Reading a binder's edits against the strands and loops of an AraC family domain

How does a small protein hold on to a surface that is part strand, part loop, and both greasy and charged? The target is an AraC family ligand binding domain-containing protein from Eubacteriales, and the binder is a 68-residue minibinder. The site offers exposed strand backbone, nonpolar patches, charges of both signs and a short polar loop, so a binder has to satisfy several kinds of chemistry at once. Every structure and every outcome described here is computed; none is measured.

Target sequence: MLSKEPFIRNDSNYFVYSPSKNAMEMFLYPLQCGQFTYLPGYRLVREAFDSFLLMYIQKGTLALVTGDRWQHADSPVIAGAGNFVLLDCYSRHAYSTDTGWSCLWCHFDGITARHWYQNIITRLGNVFALADAQPVIGKLSAVYDTFRNGRPVREPLLSKYMQTF

Starting binder, the first parent sequence: MVVVRIEERGFNVLVDRFINSEGRRIVRIFIIPKTESVTFSEEVVARMERAMKENPNIEIFIIPYQKH

Computed backbone of the complex, before any changes:
């Protein structure tokens, strides 16, 4: 479905997925994924969307405030092209842009998702680059392409793709 | 509310709560059938449409059934 949200370019596309009961017992599963272009002046303060969010930044920059740093909103973390952004969307957070940005993104959850999130945050933080990013980008793209191409959803395979994140 | 009853009748529901670029507080609701046979009555659809017309801060999206 195409976004109609203000300050999001109207060719920005995403898919909403409801995992089966069996998939929800798996380690990780997608809830939504998309390819978005955010325009200069976009801002969001999210109160809750029970999930975790991974973004790969393709172009542009954004400023990020996480829930654990909410009292430091005057000192946001900056993400740009080549960075990954990982967020706990159970908690309040905000992002904004003066330049716009484009990203491939996935909202996800799973029985191990919070533990996985905290392990990544402890080692890399909410904004990071990887020396070998292509496997993660490839799996993020594979999840998006599964839905975009109308392919049958294979929940064990999707869970495996997301576990390589 | 209508969202809670829909969950009880064979739907999954995702709720995104945020303040958008215009400073407006949005409640975005995704309603996803668990089975192909799950449908909405005309009364339920009319209630959803009226809720969105009367409150532009509520966004309701009905997602087509997804095979697993």
């Amino acid at each position: 479905m195409l976004s109609k949200e203000p300050f999001i370019r109207n060719d920005s596309n995403y898919f909403v997925y409801s995992p089966s009961k069996n998939a929800m017992e798996m380690f990780l599963y997608p809830l939504q994924c998309g390819q978005f272009t955010y325009l200069p002046g976009y801002r969001l303060v999210r109160e809750a969307f029970d999930s975790f969010l991974l973004m790969y930044i393709q172009k542009g920059t954004l400023a990020l405030v996480t829930g654990d740093r909410w009292q430091h909103a005057d000192s946001p973390v900056i993400a740009g092209a080549g960075n990954f952004v990982l967020l706990d969307c159970y908690s309040r957070h905000a992002y904004s842009t003066d330049t716009g940005w484009s990203c491939l993104w996935c909202h996800f959850d799973g029985i191990t998702a919070r533990h996985w999130y905290q392990n990544i945050i402890t080692r890399l933080g909410n904004v990071f680059a990887l020396a070998d990013a292509q496997p993660v980008i490839g799996k993020l793209s594979a999840v998006y392409d599964t839905f975009r191409n109308g392919r049958p959803v294979r929940e064990p395979l999707l869970s495996k793709y997301m576990q390589t994140f | 509310m209508v969202v809670v009853r829909i969950e009880e009748r064979g739907f999954n529901v995702l709720v995104d709560r945020f303040i958008n670029s215009e400073g407006r507080r949005i409640v975005r609701i995704f309603i996803i059938p668990k089975t192909e046979s799950v449908t909405f009555s005309e009364e339920v659809v009319a209630r959803m449409e009226r809720a969105m017309k009367e409150n532009p801060n509520i966004e309701i999206f009905i997602i087509p059934y997804q095979k697993h």

The binder's first strand runs along the target's Arg43 to Ala48, pairing backbone to backbone. Its Asp16 forms a salt bridge with the target's Arg46, and its Arg28 forms one with the target's Glu5. Binder Phe30 covers the target's Tyr14, Val16 and Gln32, while binder Gln66 and His68 reach the loop around the target's Ser18. Each variant below is compared with the current parent sequence, and its edits are carried forward only if it is predicted to bind better.

Does E22F/H68R, a pair of edits in two binder loops, reduce the binder's affinity for the target?

Prediction: Yes, and severely. In the parent sequence, binder Glu22 packs against the target's Pro6. Binder His68 hydrogen-bonds to Tyr17 and to the backbone of Ser18, and also packs against Tyr17, Pro19, Ser20 and Glu155. The model of the variant settles on no trustworthy placement, so its new contacts cannot be read, and the pair alone does not show which edit is responsible.

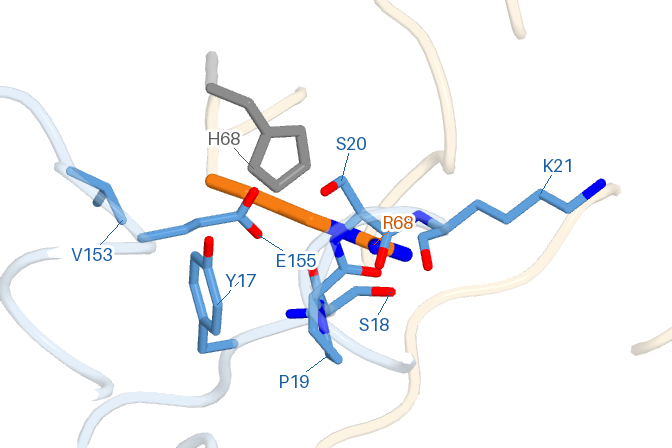
Close-up of H68R laid onto the earlier design's pose, near the target's Tyr17, Pro19 and Glu155, with the old side chain gray, the new one orange and the target's residues blue. In every panel, a dashed line is a polar contact in that particular model; only those that persist from model to model count as bonds in the text.

True or false: compared with the parent sequence, N12E/K67L changes binding to the target very little.

Prediction: True. Binder Asn12, on the first strand, gives up its hydrogen bond to the target's Ser18, and Glu12 only grazes Ser18 and Pro19. Loop residue 67 has no lasting contact before or after. Binder Leu14 loses Phe49, but binder Lys34 now hydrogen-bonds to Ser18 and to the backbone of Pro19, and Arg17 gains a salt bridge with Glu47. These new polar contacts may offset the losses.

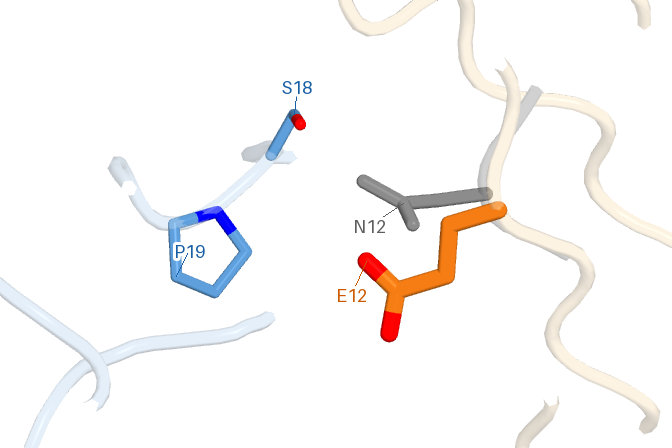
Close-up of N12E beside the target's Ser18 and Pro19.

With I32V/F61I, on the binder's second and third strands, is binding to the target tightened or loosened?

Prediction: Seemingly neither. Val32 still packs against the target's Val16 and Ser18, and Ile61 still packs against Met1. Binder Gln66 and His68 lose hydrogen bonds to the target's backbone near Ser18, while Gln66 picks up Phe147 and Ile63 picks up Met1. Both edits swap one nonpolar side chain for another, which probably explains why the main packing survives.

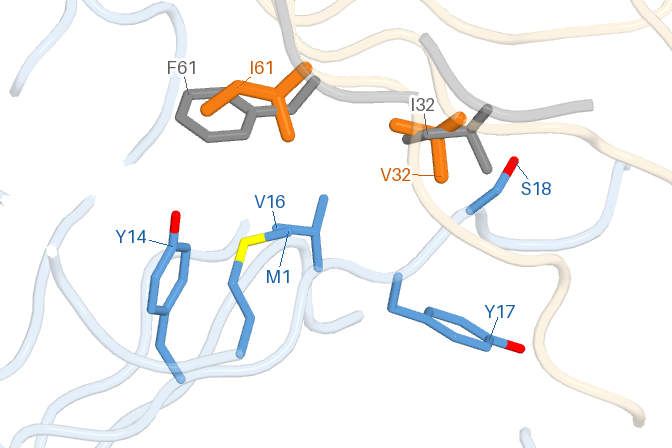
Close-up of I32V and F61I near the target's Met1, Val16 and Ser18.

Does E22F, made by itself, reduce the binder's affinity for the target?

Prediction: Yes, by a large margin. This edit is therefore enough to produce a severe loss in this parent sequence, and H68R remains unjudged. Glu22 starts out packed on the target's Pro6, but the variant again yields no dependable pose. The contacts cannot say why a phenylalanine here is so costly.

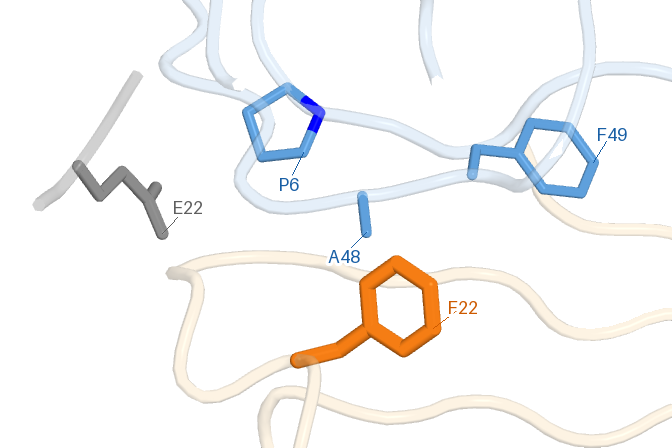
Close-up of E22F laid onto the earlier design's pose, near the target's Pro6, Ala48 and Phe49.

True or false: compared with the parent sequence, R25Q/I32V, two edits on the second strand, changes binding to the target very little.

Prediction: True. Gln25 carries no charge, so the salt bridge from binder Arg25 to the target's Glu47 disappears, although binder Arg17 now packs on Glu47. Val32 holds on to Val16 and Ser18, as it does in the earlier variant. Gln66 drops its hydrogen bond to the backbone of Ser18. The charge pair at position 25 may add little here.

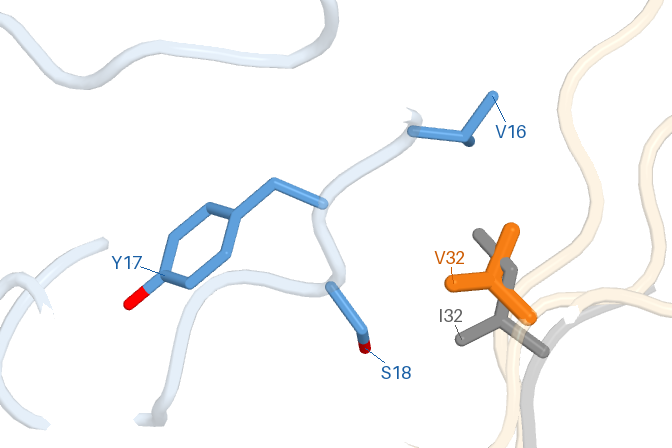
Close-up of I32V near the target's Val16, Tyr17 and Ser18.

With I32L, is binding to the target tightened or loosened?

Prediction: Seemingly neither. Leu32 packs against the target's Val16 and Ser18 just as Ile32 does. The two side chains are equally greasy and alike in size, so the swap likely asks little of the interface.

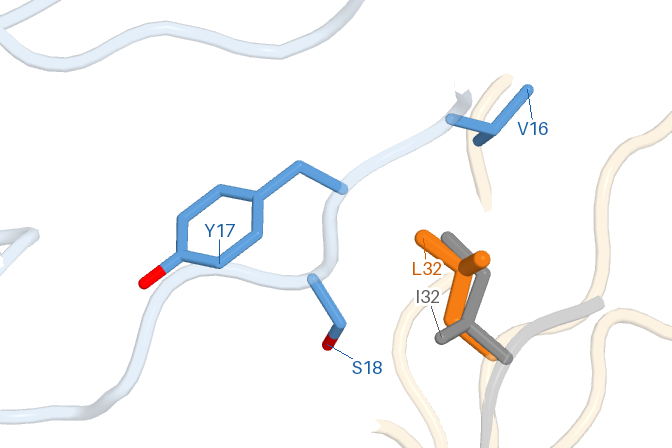
Close-up of I32L near the target's Val16, Tyr17 and Ser18.

Does S21N/F30L, one edit in a loop and one on the second strand, reduce the binder's affinity for the target?

Prediction: Yes, it plainly reduces it. Asn21 actually gains contacts: it keeps the target's Phe7, adds packing on Tyr42 and Arg43, and its side chain hydrogen-bonds to the backbone of Gly41 and Arg43. Leu30, by contrast, merely brushes Gln32, where Phe30 covers Tyr14, Val16 and Gln32. The smaller side chain may leave that patch poorly filled, though the two edits are not separated.

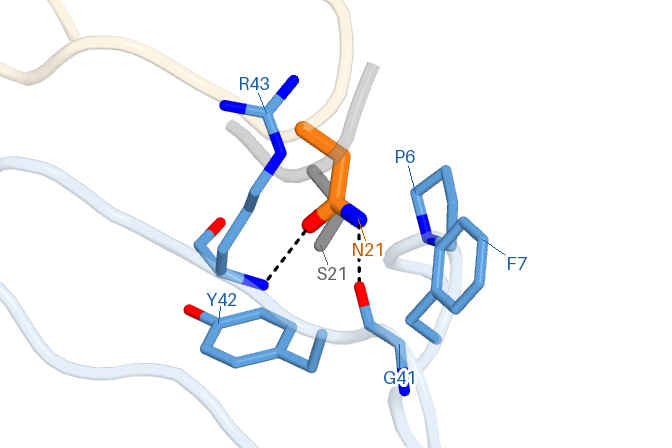
Close-up of S21N near the target's Phe7, Gly41, Tyr42 and Arg43.

True or false: compared with the parent sequence, F18M/F30Y changes binding to the target very little.

Prediction: True. On the first strand, Met18 keeps the target's Leu44 but lets go of Arg46. On the second, Tyr30 still packs on Tyr14, Val16 and Gln32 and adds a hydrogen bond to Tyr14. Retaining an aromatic ring at position 30 probably helps preserve this packing.

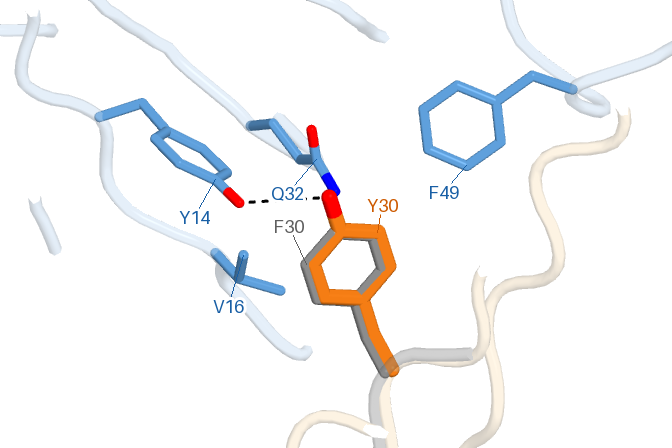
Close-up of F30Y near the target's Tyr14, Val16 and Gln32.

With R17L/F18L, neighboring edits on the first strand, is binding to the target tightened or loosened?

Prediction: Seemingly neither. Binder residue 17 pairs with the target's Glu47 and Ala48 through its backbone, and that pairing persists with leucine. Leu18 keeps Leu44 and loses Arg46, while binder His68 loses two contacts with the Ser18 to Ser20 loop. Since position 17 works mainly through backbone, its side chain is likely open to change.

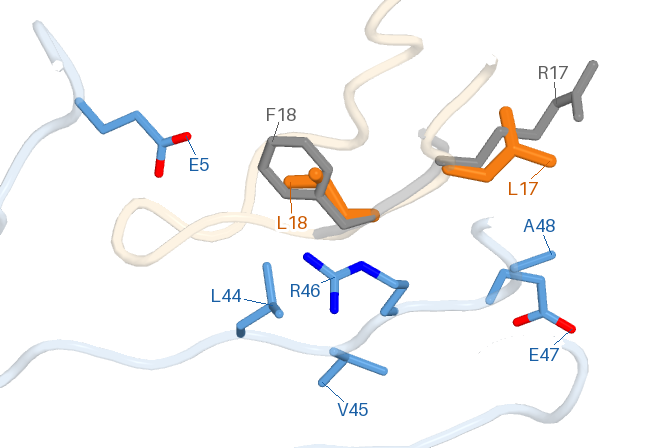
Close-up of F18L and R17L near the target's Leu44, Arg46, Glu47 and Ala48.

Does V15I/F61Y reduce the binder's affinity for the target?

Prediction: No, it leaves it much as it is. Residue 15, on the binder's first strand, only skims the target's Ala48 and Phe49 with either side chain. Tyr61, on the third strand, packs on Met1 as Phe61 does. With the contacts preserved, a small effect is unsurprising.

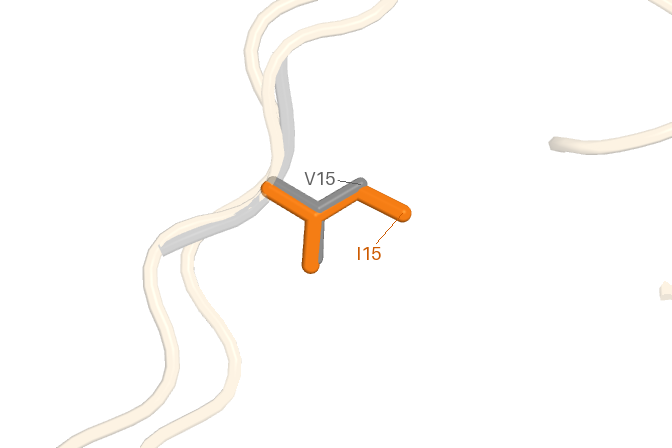
Close-up of V15I, with no target residue close enough to be drawn.

True or false: compared with the parent sequence, E22K/Q66M, two loop edits, changes binding to the target very little.

Prediction: True. Lys22 keeps the contact with the target's Pro6 despite its reversed charge. Met66 cannot replace the side-chain hydrogen bonds that Gln66 makes to the backbone of Val16 and Ser18, and it packs on Phe147 and Val153 instead. That new nonpolar contact may compensate for the lost polar ones.

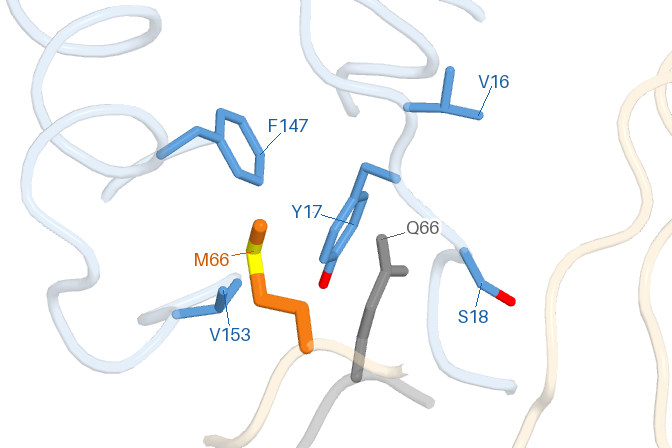
Close-up of Q66M near the target's Val16, Ser18, Phe147 and Val153.

With M1S/I32T, is binding to the target tightened or loosened?

Prediction: Tightened, by the look of it, and plainly so. Residue 1 has no lasting contact in either version. Thr32 keeps the target's Ser18 but leaves Val16. Elsewhere, binder Leu14 gains Asp50 and Phe30 gains Phe49, while Ile19 loses its packing on Val45 and His68 its hydrogen bond to Tyr17. A more polar residue may suit Ser18, but the edits come together, so neither earns the credit. Both are carried forward into the new parent sequence.

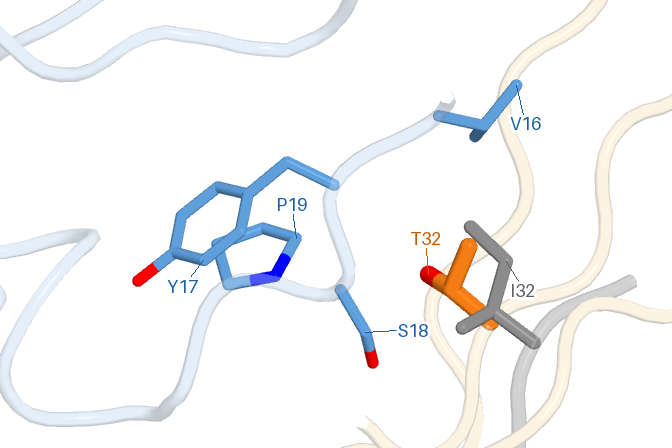
Close-up of I32T near the target's Val16, Ser18 and Pro19.

Does L14M, on the first strand, reduce the binder's affinity for the target?

Prediction: No, it leaves it about the same. Met14 holds the target's Leu31 and Phe49 and gives up Asp50. Binder Asn12 and Thr32 each gain a hydrogen bond to Ser18. Leucine and methionine are both nonpolar, so either probably serves against this greasy pair.

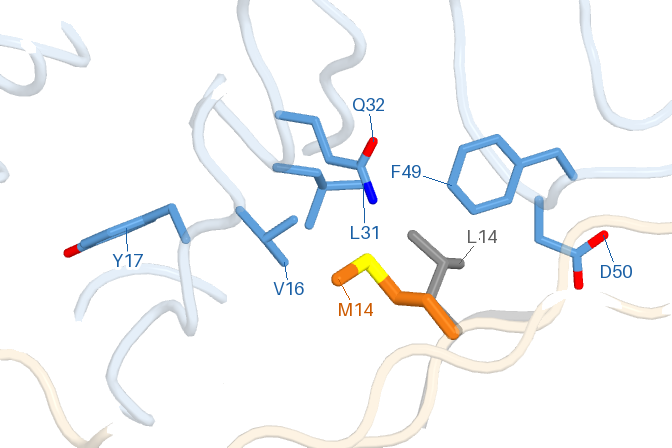
Close-up of L14M near the target's Leu31, Phe49 and Asp50.

True or false: compared with the parent sequence, N20M, near the end of the first strand, changes binding to the target very little.

Prediction: False; binding deteriorates. Asn20 barely meets the target's Pro6 and Arg43, whereas Met20 packs on Pro6. At the same time, binder Glu22 loses its own contact with Pro6. The methionine may simply displace a neighbor, so an added contact need not be a net gain.

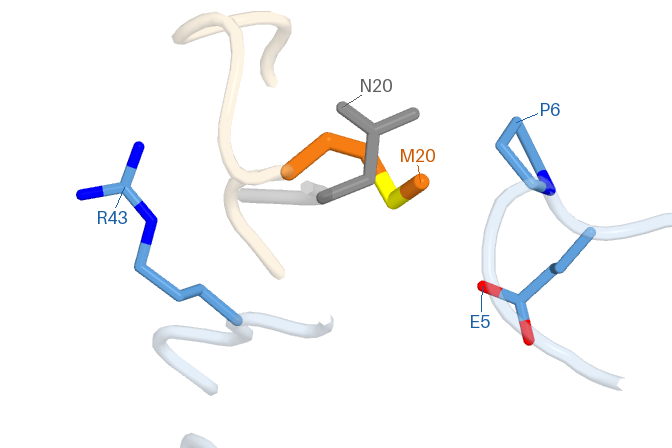
Close-up of N20M near the target's Glu5, Pro6 and Arg43.

With I63L, on the third strand, is binding to the target tightened or loosened?

Prediction: Seemingly neither. Leu63 packs on the target's Val16 as Ile63 does. Around it, Asn12 regains Ser18, Ile19 regains Val45 and His68 regains Tyr17, while Leu14, Phe30 and His68 each give up a contact. One nonpolar residue probably stands in well for the other.

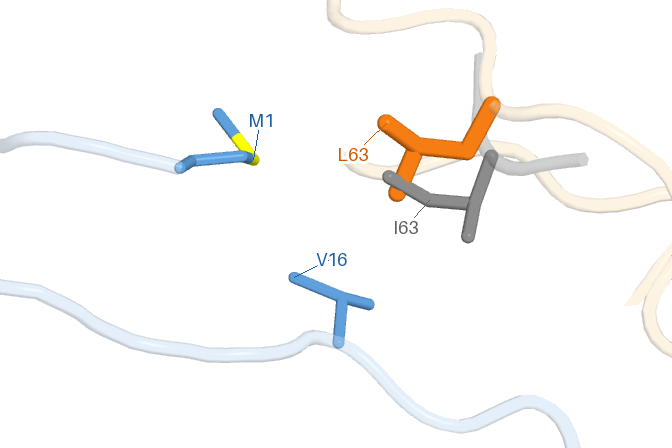
Close-up of I63L near the target's Met1 and Val16.

Does L14M/I62Q reduce the binder's affinity for the target?

Prediction: No, it raises it, and clearly. Met14 now packs only on the target's Leu31, and residue 62, on the third strand, touches nothing lasting before or after. Binder Asn12, Ile19 and His68 recover contacts with Ser18, Val45 and Tyr17. L14M alone is predicted to be neutral in this same parent sequence, so the gain seems to need I62Q, by itself or in combination. The direct contacts do not explain how. Both edits join the parent sequence.

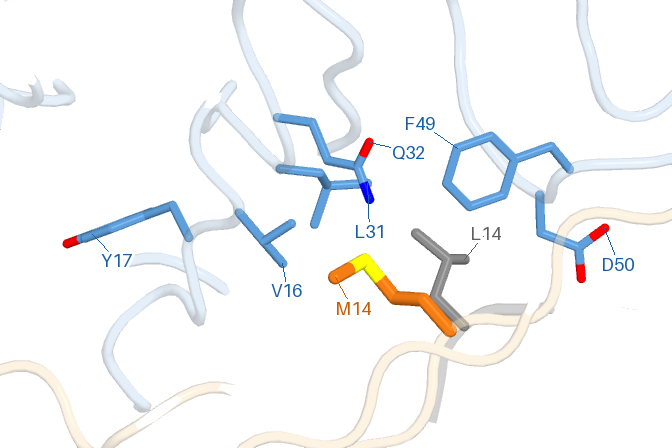
Close-up of L14M near the target's Leu31, Phe49 and Asp50.

True or false: compared with this newer parent sequence, E22F changes binding to the target very little.

Prediction: True. The same edit is predicted to be ruinous in the starting sequence, yet here Phe22 packs on the target's Pro6 and Phe7 in a well-defined pose. The effect evidently depends on the rest of the binder, though the contacts do not reveal which earlier edit matters.

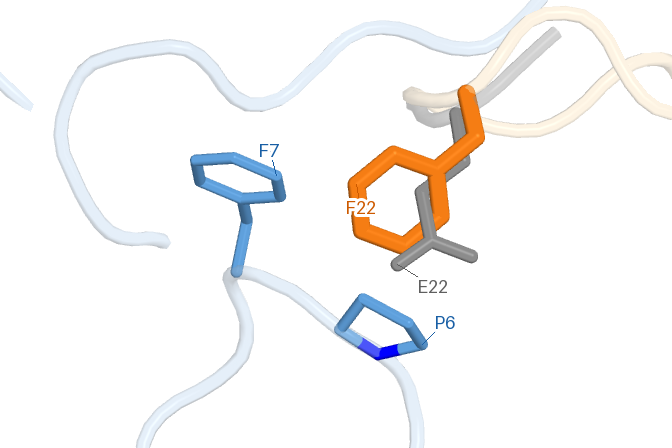
Close-up of E22F near the target's Pro6 and Phe7.

With R25K/F30V, both on the second strand, is binding to the target tightened or loosened?

Prediction: Loosened, by the look of it. Lys25 keeps the positive charge but makes no steady contact, so the salt bridge to the target's Glu47 is gone. Val30 retains Val16 and loses Tyr14 and Gln32. The edits are not separated, but R25Q/I32V also loses that salt bridge at little predicted cost, so the smaller side chain at position 30 is the likelier suspect.

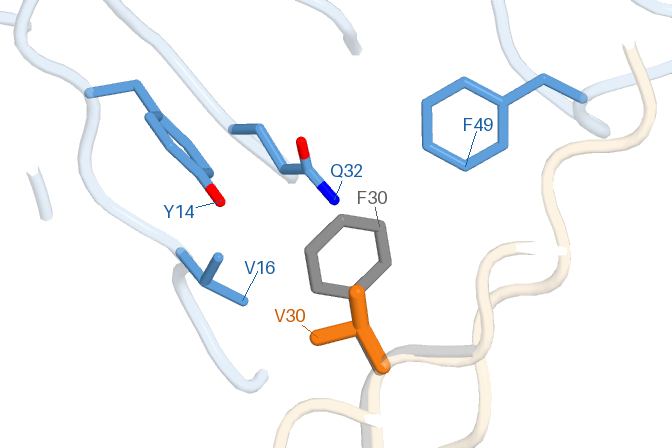
Close-up of F30V near the target's Tyr14, Val16 and Gln32.

Does I31A, on the second strand, reduce the binder's affinity for the target?

Prediction: No, it raises it, again plainly. This edit stands alone, so the gain is its own. Yet neither Ile31 nor Ala31 has a lasting contact with the target, and the contacts leave the improvement unexplained. The edit is carried forward.

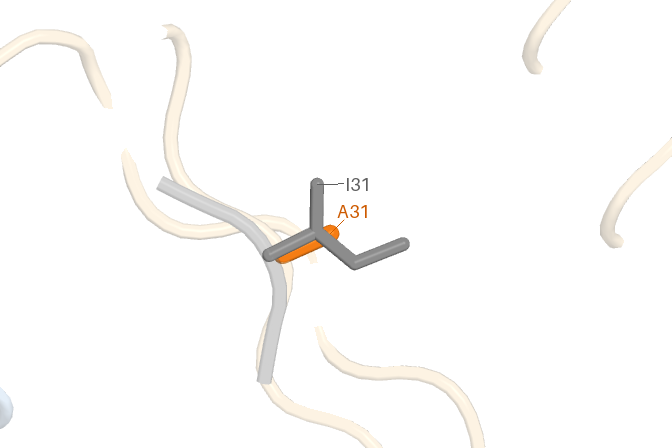
Close-up of I31A, with no target residue close enough to be drawn.

That is the last variant, and the overall best is the parent sequence with I31A added. It carries M1S, L14M, I31A, I32T and I62Q, and is predicted to bind far better than the starting design.

Final binder sequence: SVVVRIEERGFNVMVDRFINSEGRRIVRIFATPKTESVTFSEEVVARMERAMKENPNIEIFQIPYQKH

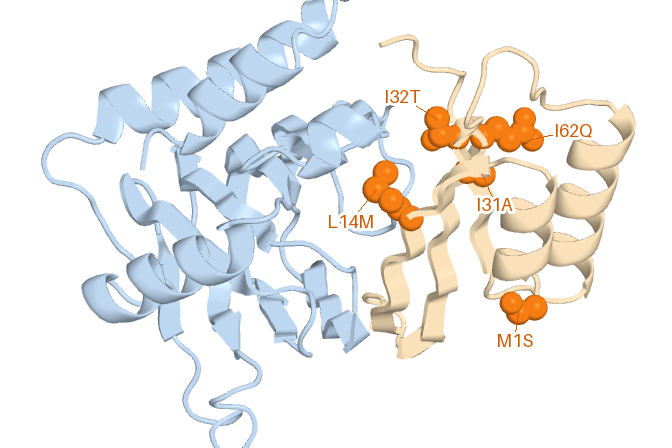
The whole final complex, with the target pale blue, the binder pale orange and the side chains that differ from the start shown as orange spheres.

What does this target want from a binder? The predictions favor a first strand that pairs by backbone with the target's Arg43, Val45, Glu47 and Ala48, with nonpolar side chains at 14, 18 and 19 facing Leu31, Leu44 and Val45. They favor an aromatic residue at 30: tyrosine is tolerated, while both variants with a smaller side chain there do worse, each alongside another edit. Positions 61 and 63 accept several nonpolar or aromatic residues against Met1 and Val16. Asp16 and Arg28 match the target's Arg46 and Glu5 in charge and are sensible to keep, though neither is tested.

Near the target's Ser18, threonine at 32 belongs to a better variant, but its own share is unknown. Gln66 and His68 supply polar contacts there, although methionine at 66 appears tolerable. Methionine at 20 is best avoided, and phenylalanine at 22 deserves caution because its predicted effect swings with the surrounding sequence. Finally, I31A shows that a position without target contacts can still matter, so such sites deserve testing too.